The LytTR-type domain of NatR, a transcriptional regulator from Bacillus subtilis, posed a problem of mixed chemistry. Its site spanned helices, strands and loops, with aromatic and aliphatic side chains set among lysines, histidines, amides and acids. A binder had to cover the nonpolar surface without leaving the neighboring polar groups buried and unpaired.

The target sequence was: ILIKQKSEMHVLQKKDIIFAERTGRSTTIVTTAEEVQTYQTLNDIKGDLPEKDFLRSHRSFIINIHYIKHFSAYTKHSFTVSFEGTSKKAMITKQQLDYFQNYYF

The starting binder, a 125-residue nanobody, was: EVQLVESGGRLVRTGGSLRLSCAASGYSFSAFLMGWFRQAPGKEREVVAAIRYDGGTTWYADSVKGRFTISRDNAKNTVYLQMNSLKPEDTAVYYCARVLRVTPDGVRPVGDFYWGQGTQVTVSS

Here is the predicted structure of the unmutated complex.
């Protein structure tokens, strides 16, 4: 459930969503089967996703924590994120990685 | 590919001890919480123990507290479960998995996508 284009409603299963990326005025949602583009913001999309499963890892990314494989150093303050199910990568800030590692223990 | 391989399960007598191992690969093991789960025939899989990514904090189900010890070796990408004072009710297939959160209200381990074959522990009377 969730994704709207202007004249269409594109139904995605939350379990199939790997990550979302904001590029300019468009958000790309990467799933196990397809990529879907929308004008909805990451804030809009995050509001429709379970907090327990999705992390706003970076100002331009929301990631599904169930699909994470590796965090790889990129800059002093950021890491790339690789996933099961896609060769595409996302980003996580050092602050959000620290949060992820200390979440609810 | 994320892989979790459990080992060490066998038949033991009541009161005995056993150590399980879980070899993890295909992901940044040291970045994740880990846990042990078990499933007895006809029952739902239940959480047994969990351990923080750095080994600094542990959690145990009431049924095993004081008898079981979870530990990890991040250099070897391995998590362990030391089981002492075993009882017939501990008979189950034991699985390791990634844990996403432990809350003040309880443990919400989430290993929805990646389960190994598990290792059978049988405790005879």
């Amino acid at each position: 459930i969730l994704i709207k284009q202007k004249s269409e409603m594109h139904v995605l299963q939350k379990k199939d969503i790997i990550f979302a990326e904001r590029t300019g005025r468009s958000t790309t949602i990467v799933t196990t089967a397809e990529e879907v583009q929308t004008y909805q913001t990451l804030n809009d999309i995050k509001g429709d996703l379970p907090e327990k499963d999705f992390l706003r890892s970076h100002r331009s990314f929301i990631i599904n924590i169930h699909y994470i494989k590796h965090f790889s150093a990129y800059t002093k303050h950021s890491f790339t994120v690789s996933f099961e199910g896609t060769s595409k990568k996302a980003m996580i800030t050092k602050q959000q990685l620290d949060y992820f590692q200390n979440y609810y223990f | 590919e994320v892989q979790l391989v459990e080992s060490g399960g066998r038949l033991v007598r009541t009161g005995g001890s056993l150590r399980l191992s879980c070899a993890a690969s295909g992901y940044s093991f040291s970045a994740f919480l880990m846990g042990w789960f078990r499933q007895a025939p006809g029952k739902e899989r239940e959480v047994v123990a969990a351990i923080r990514y750095d080994g600094g904090t542990t959690w145990y189900a009431d049924s095993v507290k004081g008898r079981f010890t979870i530990s990890r070796d991040n250099a070897k990408n391995t998590v362990y479960l030391q089981m002492n004072s075993l009882k017939p009710e501990d008979t189950a297939v034991y699985y390791c998995a990634r844990v996403l959160r432990v809350t003040p209200d309880g443990v919400r381990p989430v290993g929805d996508f990646y389960w190994g074959q598990g290792t059978q522990v049988t405790v005879s009377s």

Nothing was measured at the bench; all structures and effects on binding were a model's predictions. Residues were numbered sequentially along each chain, not by an antibody scheme. Every substitution was made in the binder, and each variant was compared with the parent sequence, meaning the best design at that point. At the start, the binder's CDR1 loop lay along target Lys69 to Phe71, CDR2 met the target's C-terminal end, and CDR3 reached from target Lys52 and His66 to Tyr104 and Phe105.

Arginine 101 to serine with phenylalanine 113 to tyrosine, both in CDR3, ranked lower than the starting sequence. Arg101 had hydrogen-bonded to the backbone of target Lys52 and rested against Lys52 and Tyr104, while Phe113 had covered target His66 and Tyr67. Serine has far less reach, and tyrosine adds a hydroxyl that needs a partner. The variant could not be placed reliably, and either change might have been responsible.

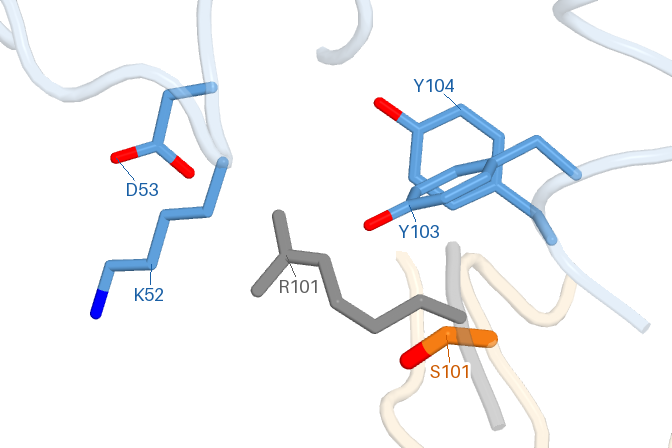
Arginine 101 to serine is shown near target Lys52, Asp53, Tyr103 and Tyr104, with the old side chain gray, the new one orange and target residues blue. In every panel, a dashed line is a polar contact in that particular model; the text goes by what most predictions agree on, which may be fewer bonds.

Alanine 31 to tryptophan in CDR1, with threonine 57 to leucine in CDR2, scored about level with the parent sequence. The indole kept alanine's contact with target Phe71 and extended to Leu97 and Gln101, while Leu57 met target Phe105 as threonine had. However, hydrogen bonds from binder Ser28 to the target Phe71 backbone and from binder Arg52 to target Asn102 disappeared, possibly offsetting the added packing.

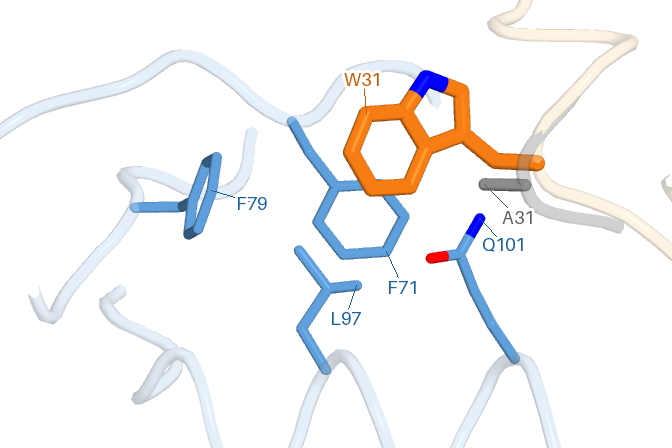
Alanine 31 to tryptophan is shown with target Phe71, Phe79, Leu97 and Gln101.

Serine 28 to leucine in CDR1 and arginine 52 to tryptophan in CDR2 together gave a large predicted loss. Ser28 had paired its backbone with that of target Lys69 and hydrogen-bonded to the backbone of target Phe71, and Arg52 had bonded to target Asn102. Leucine lacks a hydroxyl, and a rigid indole is a poor mimic of flexible arginine. No dependable complex emerged, perhaps because polar anchors in two loops were disturbed at once.

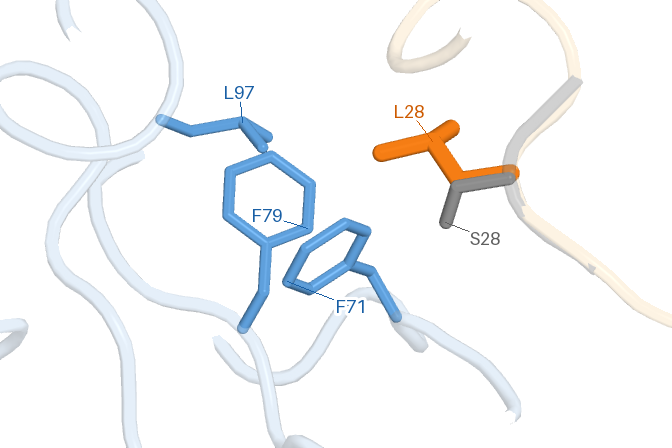
Serine 28 to leucine is shown with target Phe71, Phe79 and Leu97, the parent overlaid on the variant's pose.

Leucine 33 to proline in CDR1, combined with glycine 111 to arginine in CDR3, ranked higher and became the parent sequence. Pro33 gave up leucine's contact with target Phe105, and binder Thr57 and Val102 also left that ring. Where glycine had made no lasting contact, Arg111 lay against target Lys15 and His66 and hydrogen-bonded to His66 through its backbone. New bonds also joined the binder Gly26 backbone to target His70, and binder Tyr114 to target Glu84. The added surface around His66 plausibly helped, although this variant did not separate the two substitutions.

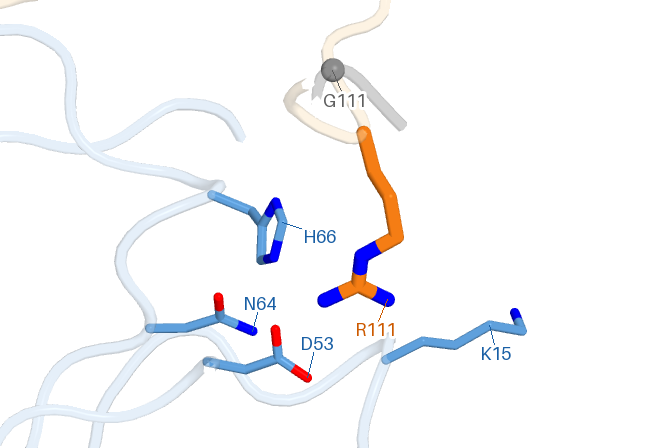
Glycine 111 to arginine is shown with target Lys15, Asp53, Asn64 and His66.

Threonine 57 to tyrosine left the ranking essentially unchanged. This CDR2 threonine had only grazed target Tyr104, and the larger ring found no consistent partner. Elsewhere, contacts with target Phe105 were gained while hydrogen bonds to target His70, Gln101 and Asn102 were lost. The position appeared peripheral.

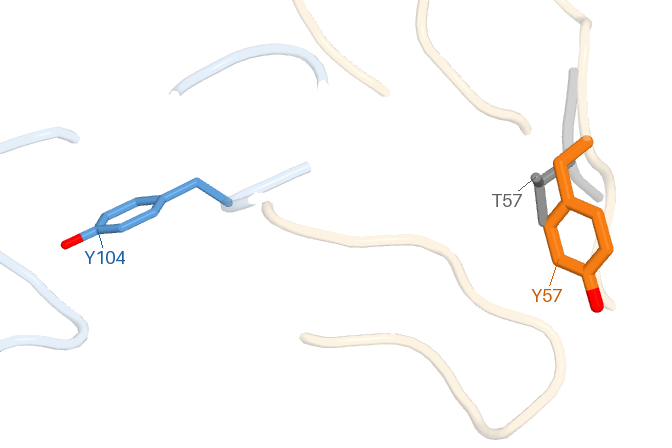
Threonine 57 to tyrosine is shown with target Tyr104.

Tyrosine 114 to glutamine, at the end of CDR3, scored on a par with the parent sequence. The phenol had both touched and hydrogen-bonded to target Glu84, whereas glutamine held no stable contact. That interaction therefore seemed to contribute little, as is common when water can replace a polar partner.

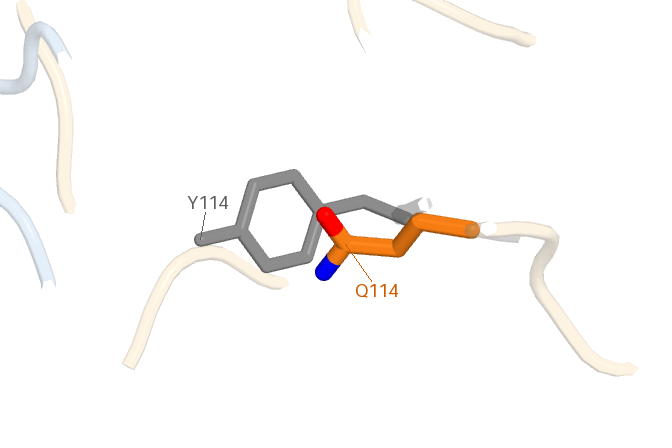
Tyrosine 114 to glutamine is shown with the parent overlaid on the variant's pose and no target residue near enough to draw.

Alanine 31 to glutamate in CDR1, with tyrosine 53 to serine in CDR2, ranked far lower. Ala31 had sat against target Phe71, its backbone bonded to target Gln101, and Tyr53 had leaned on that glutamine while bonding to target Asn102. The variant had no well-defined binding mode. A carboxylate beside an aromatic surface could have been costly, as could the removal of the tyrosine ring.

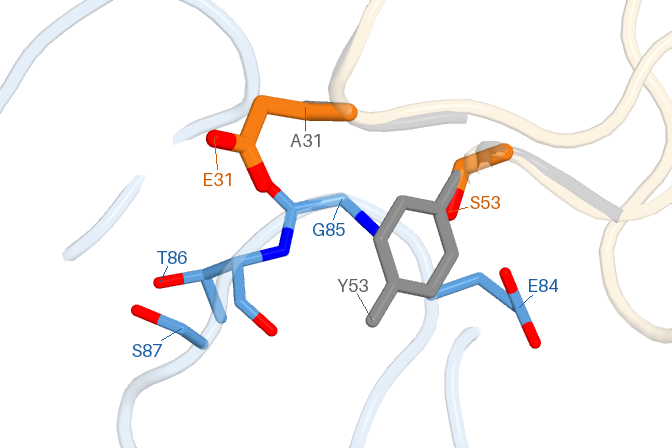
Alanine 31 to glutamate and tyrosine 53 to serine are shown with target Glu84, Gly85, Thr86 and Ser87, the parent overlaid on the variant's pose.

Serine 28 to valine in CDR1, with arginine 98 to leucine in CDR3, scored far below the parent sequence. Both original side chains had hydrogen-bonded to the target backbone, serine at Phe71 and arginine at Ile68. Neither hydrocarbon replacement can do so, and the binder's position became uncertain. One or both bonds probably helped to keep the loops in register with the target strand.

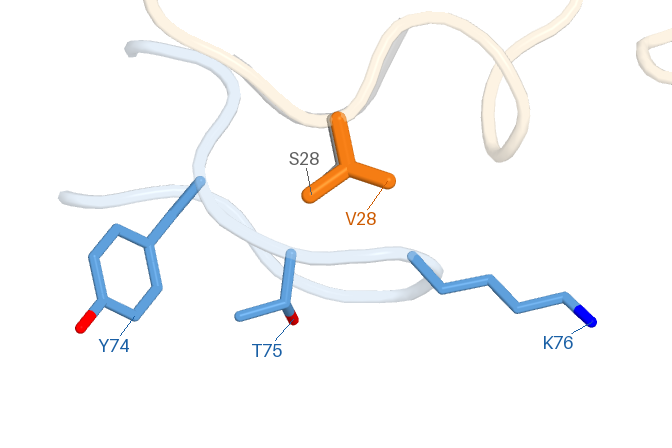
Serine 28 to valine is shown with target Tyr74, Thr75 and Lys76, the parent overlaid on the variant's pose.

Leucine 100 to arginine, alone in CDR3, produced a large predicted loss. Leucine had nestled against target Ile65 and His66, and with arginine no trustworthy arrangement was found. This single substitution suggested that the spot suited a compact nonpolar side chain and could not accommodate a long, charged one.

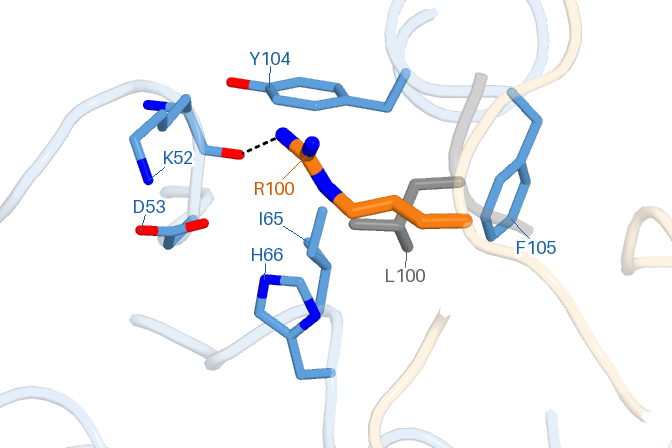
Leucine 100 to arginine is shown with target Lys52, Asp53, Ile65, His66, Tyr104 and Phe105.

Tyrosine 27 to glutamate and serine 28 to tyrosine, neighbors in CDR1, ranked far lower. Tyr27 had lain along target Lys69, next to the two hydrogen bonds of binder Ser28. Glutamate might in principle pair with lysine, but the modelled complex was too uncertain to show this. All three variants replacing Ser28 had fared very poorly, which pointed to a need for a small hydroxyl side chain, although each carried a second substitution.

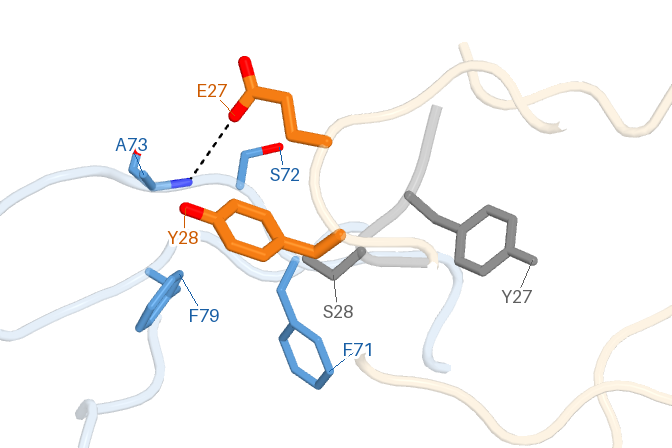
Tyrosine 27 to glutamate and serine 28 to tyrosine are shown with target Phe71, Ser72, Ala73 and Phe79, the parent overlaid on the variant's pose.

Valine 102 to leucine in CDR3 made no appreciable difference to the ranking. Valine had merely brushed target Tyr104, whereas leucine paired backbones with it and reached target Phe105. Meanwhile, binder Tyr53 lost its bond to target Asn102, and binder Arg108 its bond to the target Lys52 backbone. The exchange appeared roughly even.

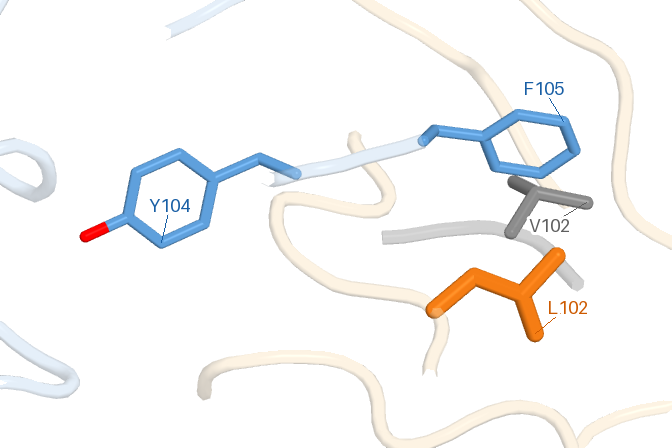
Valine 102 to leucine is shown with target Tyr104 and Phe105.

Valine 102 to alanine probably ranked lower, though the result was uncertain. Its methyl group is small, and the residue made only a glancing contact with target Tyr103. Among several shifts elsewhere, binder Leu100 separated from target His66. Since valine itself had contributed little contact, any cost was likely indirect.

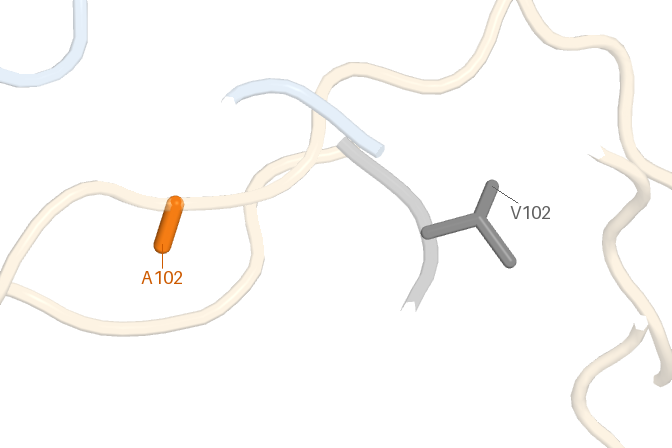
Valine 102 to alanine is shown with the parent overlaid on the variant's pose and no target residue within drawing distance.

Arginine 52 to isoleucine in CDR2 scored below the parent sequence. Isoleucine traded the hydrogen bond with target Asn102 for nonpolar contact with target Tyr104 and Phe105. Binder Ala31 and Tyr53 also lost their bonds to target Gln101 and Asn102, and a salt bridge between binder Arg108 and target Asp53 broke. Extra packing on the terminal aromatics apparently did not repay these polar losses.

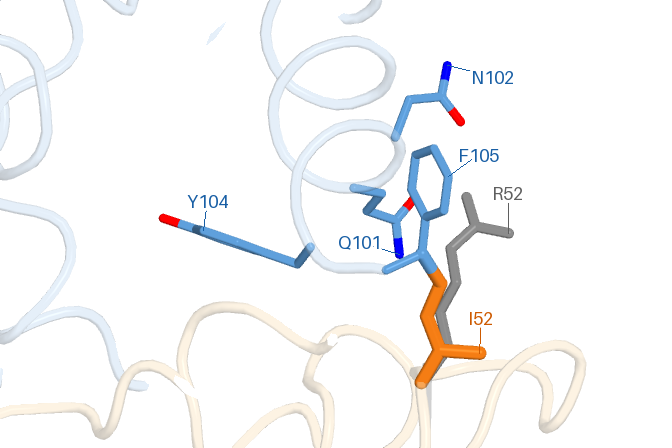
Arginine 52 to isoleucine is shown with target Gln101, Asn102, Tyr104 and Phe105.

Arginine 101 to glycine with arginine 111 to glycine, both in CDR3, ranked about equal to the parent sequence. Arg101 had rested on target Tyr104 and Phe105, and Arg111 on target Lys15 and His66, while the glycines retained only marginal contact. The lost contacts did not explain the neutral result, and opposing effects could have cancelled.

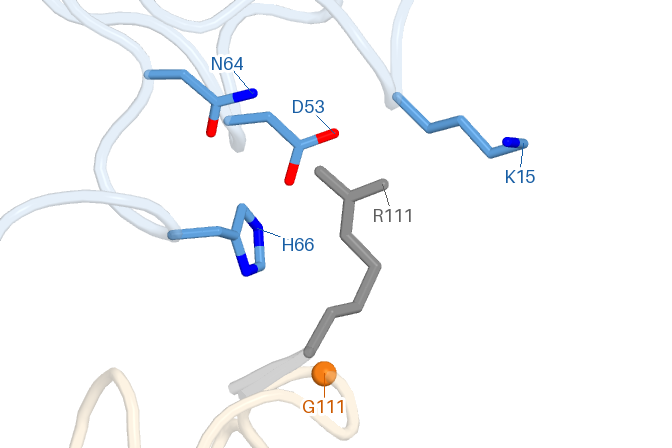
Arginine 111 to glycine is shown with target Lys15, Asp53, Asn64 and His66.

Threonine 57 to isoleucine in CDR2, paired with arginine 111 to glycine in CDR3, brought a predicted loss. Ile57 found no lasting partner, and Gly111 again surrendered most of the contact with target Lys15 and His66. Binder Arg52 and Tyr53 both lost their bonds to target Asn102. Because position 57 had tolerated other side chains, removal of the arginine was a plausible but unisolated cause.

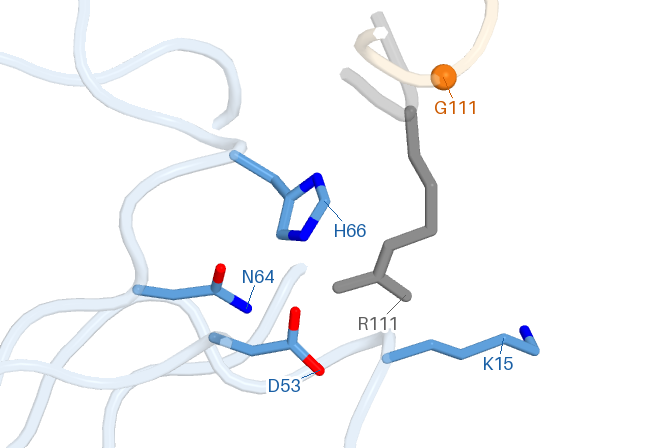
Arginine 111 to glycine is shown in this variant beside target Lys15, Asp53, Asn64 and His66.

Valine 110 to alanine with phenylalanine 113 to histidine, both in CDR3, scored above the parent sequence, and both were carried forward. Val110 had only skimmed target His66, and alanine made no regular contact. Phe113 had by then drifted off the target, and histidine lightly touched target His66 and Tyr67. These faint contacts did not account for the gain, though trimming poorly buried hydrophobic surface may have helped.

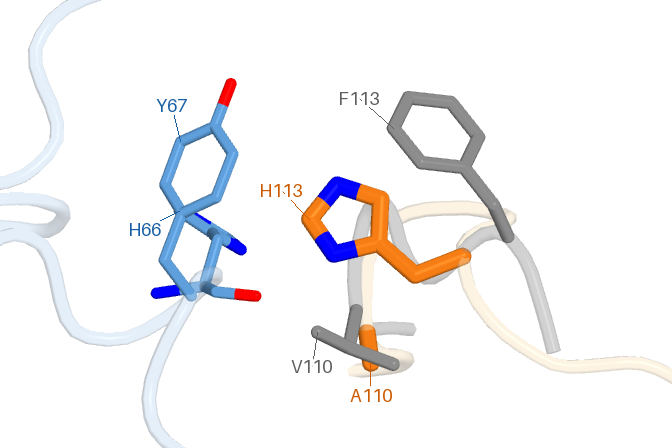
Valine 110 to alanine and phenylalanine 113 to histidine are shown with target His66 and Tyr67.

Arginine 52 to threonine in CDR2, with arginine 101 to methionine in CDR3, ranked far lower than the new parent sequence. Arg52 had hydrogen-bonded to target Asn102 and Tyr104. Arg101 had bonded to the backbone of target Tyr103 and lain across Tyr104 and Phe105. Threonine is much shorter, methionine's side chain donates no hydrogen bond, and the variant could not be positioned with confidence. The result agreed with the earlier cost of replacing Arg52, without excluding a role for methionine.

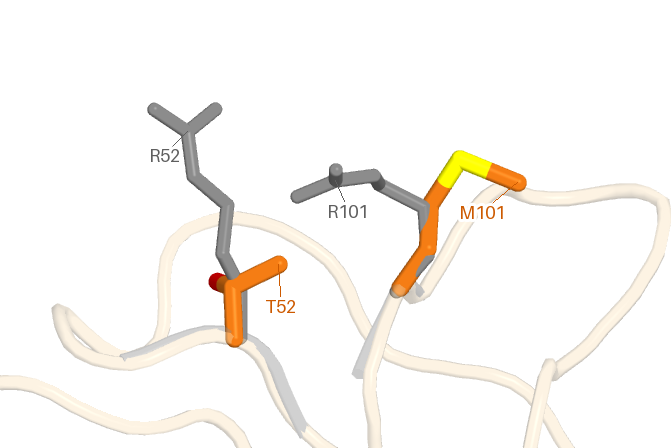
Arginine 52 to threonine and arginine 101 to methionine are shown with the parent overlaid on the variant's pose and no target residue close enough to include.

Arginine 111 to glutamine in CDR3 gave a predicted loss. Both side chains lay against target His66, so the local contacts offered little explanation. Elsewhere, the binder gained contacts with target Phe105 and lost the bond from its Ala31 backbone to target Gln101. Arginine's length or charge seemed to matter, consistent with the gain that had accompanied its introduction.

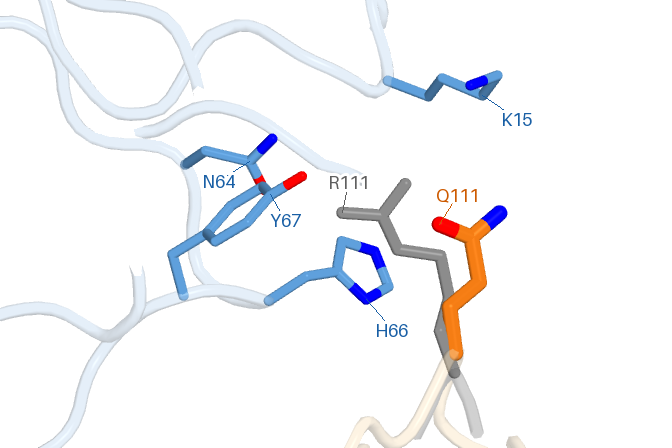
Arginine 111 to glutamine is shown with target Lys15, Asn64, His66 and Tyr67.

Arginine 101 to glycine, alone in CDR3, ranked slightly higher and was retained. The bond to the target Tyr103 backbone and the packing against target Tyr104 and Phe105 gave way to a faint touch on Phe105, so contacts did not explain the gain. Glycine may have let the loop relax in a way that serine and methionine could not. Such a benefit might also have masked the removal of binder Arg111 in the earlier double-glycine variant.

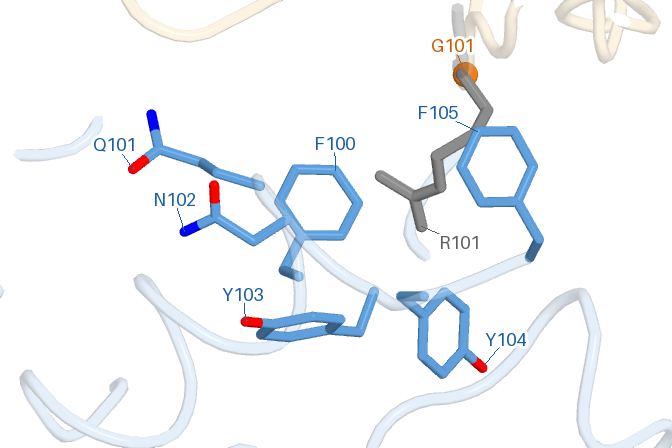
Arginine 101 to glycine is shown with target residues Phe100 through Phe105.

The best design carried leucine 33 to proline, arginine 101 to glycine, valine 110 to alanine, glycine 111 to arginine and phenylalanine 113 to histidine. It ranked far higher than the start, and its interface was predicted with moderate confidence.

Its sequence was: EVQLVESGGRLVRTGGSLRLSCAASGYSFSAFPMGWFRQAPGKEREVVAAIRYDGGTTWYADSVKGRFTISRDNAKNTVYLQMNSLKPEDTAVYYCARVLGVTPDGVRPARDHYWGQGTQVTVSS

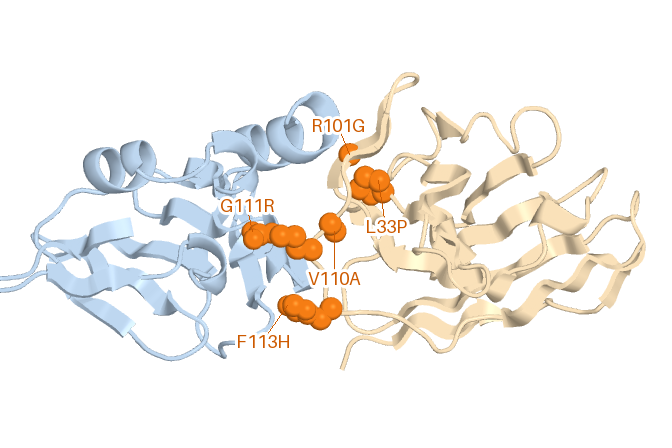
The whole final complex is shown with the target pale blue, the binder pale orange and side chains that differ from the start as orange spheres.

Overall, the predictions favored a binder that hydrogen-bonded to the target backbone from Ile68 to Phe71, using a small hydroxyl side chain at position 28 and arginine at 98, with binder Tyr27, Ala31 and Phe32 packed alongside. Support for this arrangement came from contacts and paired substitutions. Single substitutions argued more directly for nonpolar Leu100 against target Ile65 and His66, a long donor such as Arg52 for target Asn102, and Arg111 beside target Lys15 and His66. In the final model, binder Tyr53 also covered target Gln101, and binder Arg108 formed a salt bridge with target Asp53.

Around this core, the predictions slightly preferred glycine at binder position 101, favored Ala110 and His113 as a pair, and were largely indifferent to tyrosine at 57, leucine at 102 or glutamine at 114. They disfavored arginine at 100, variants that placed glutamate in CDR1 or bulkier side chains at 28, and the exchange of polar anchors for extra hydrophobic contact with target Tyr104 and Phe105.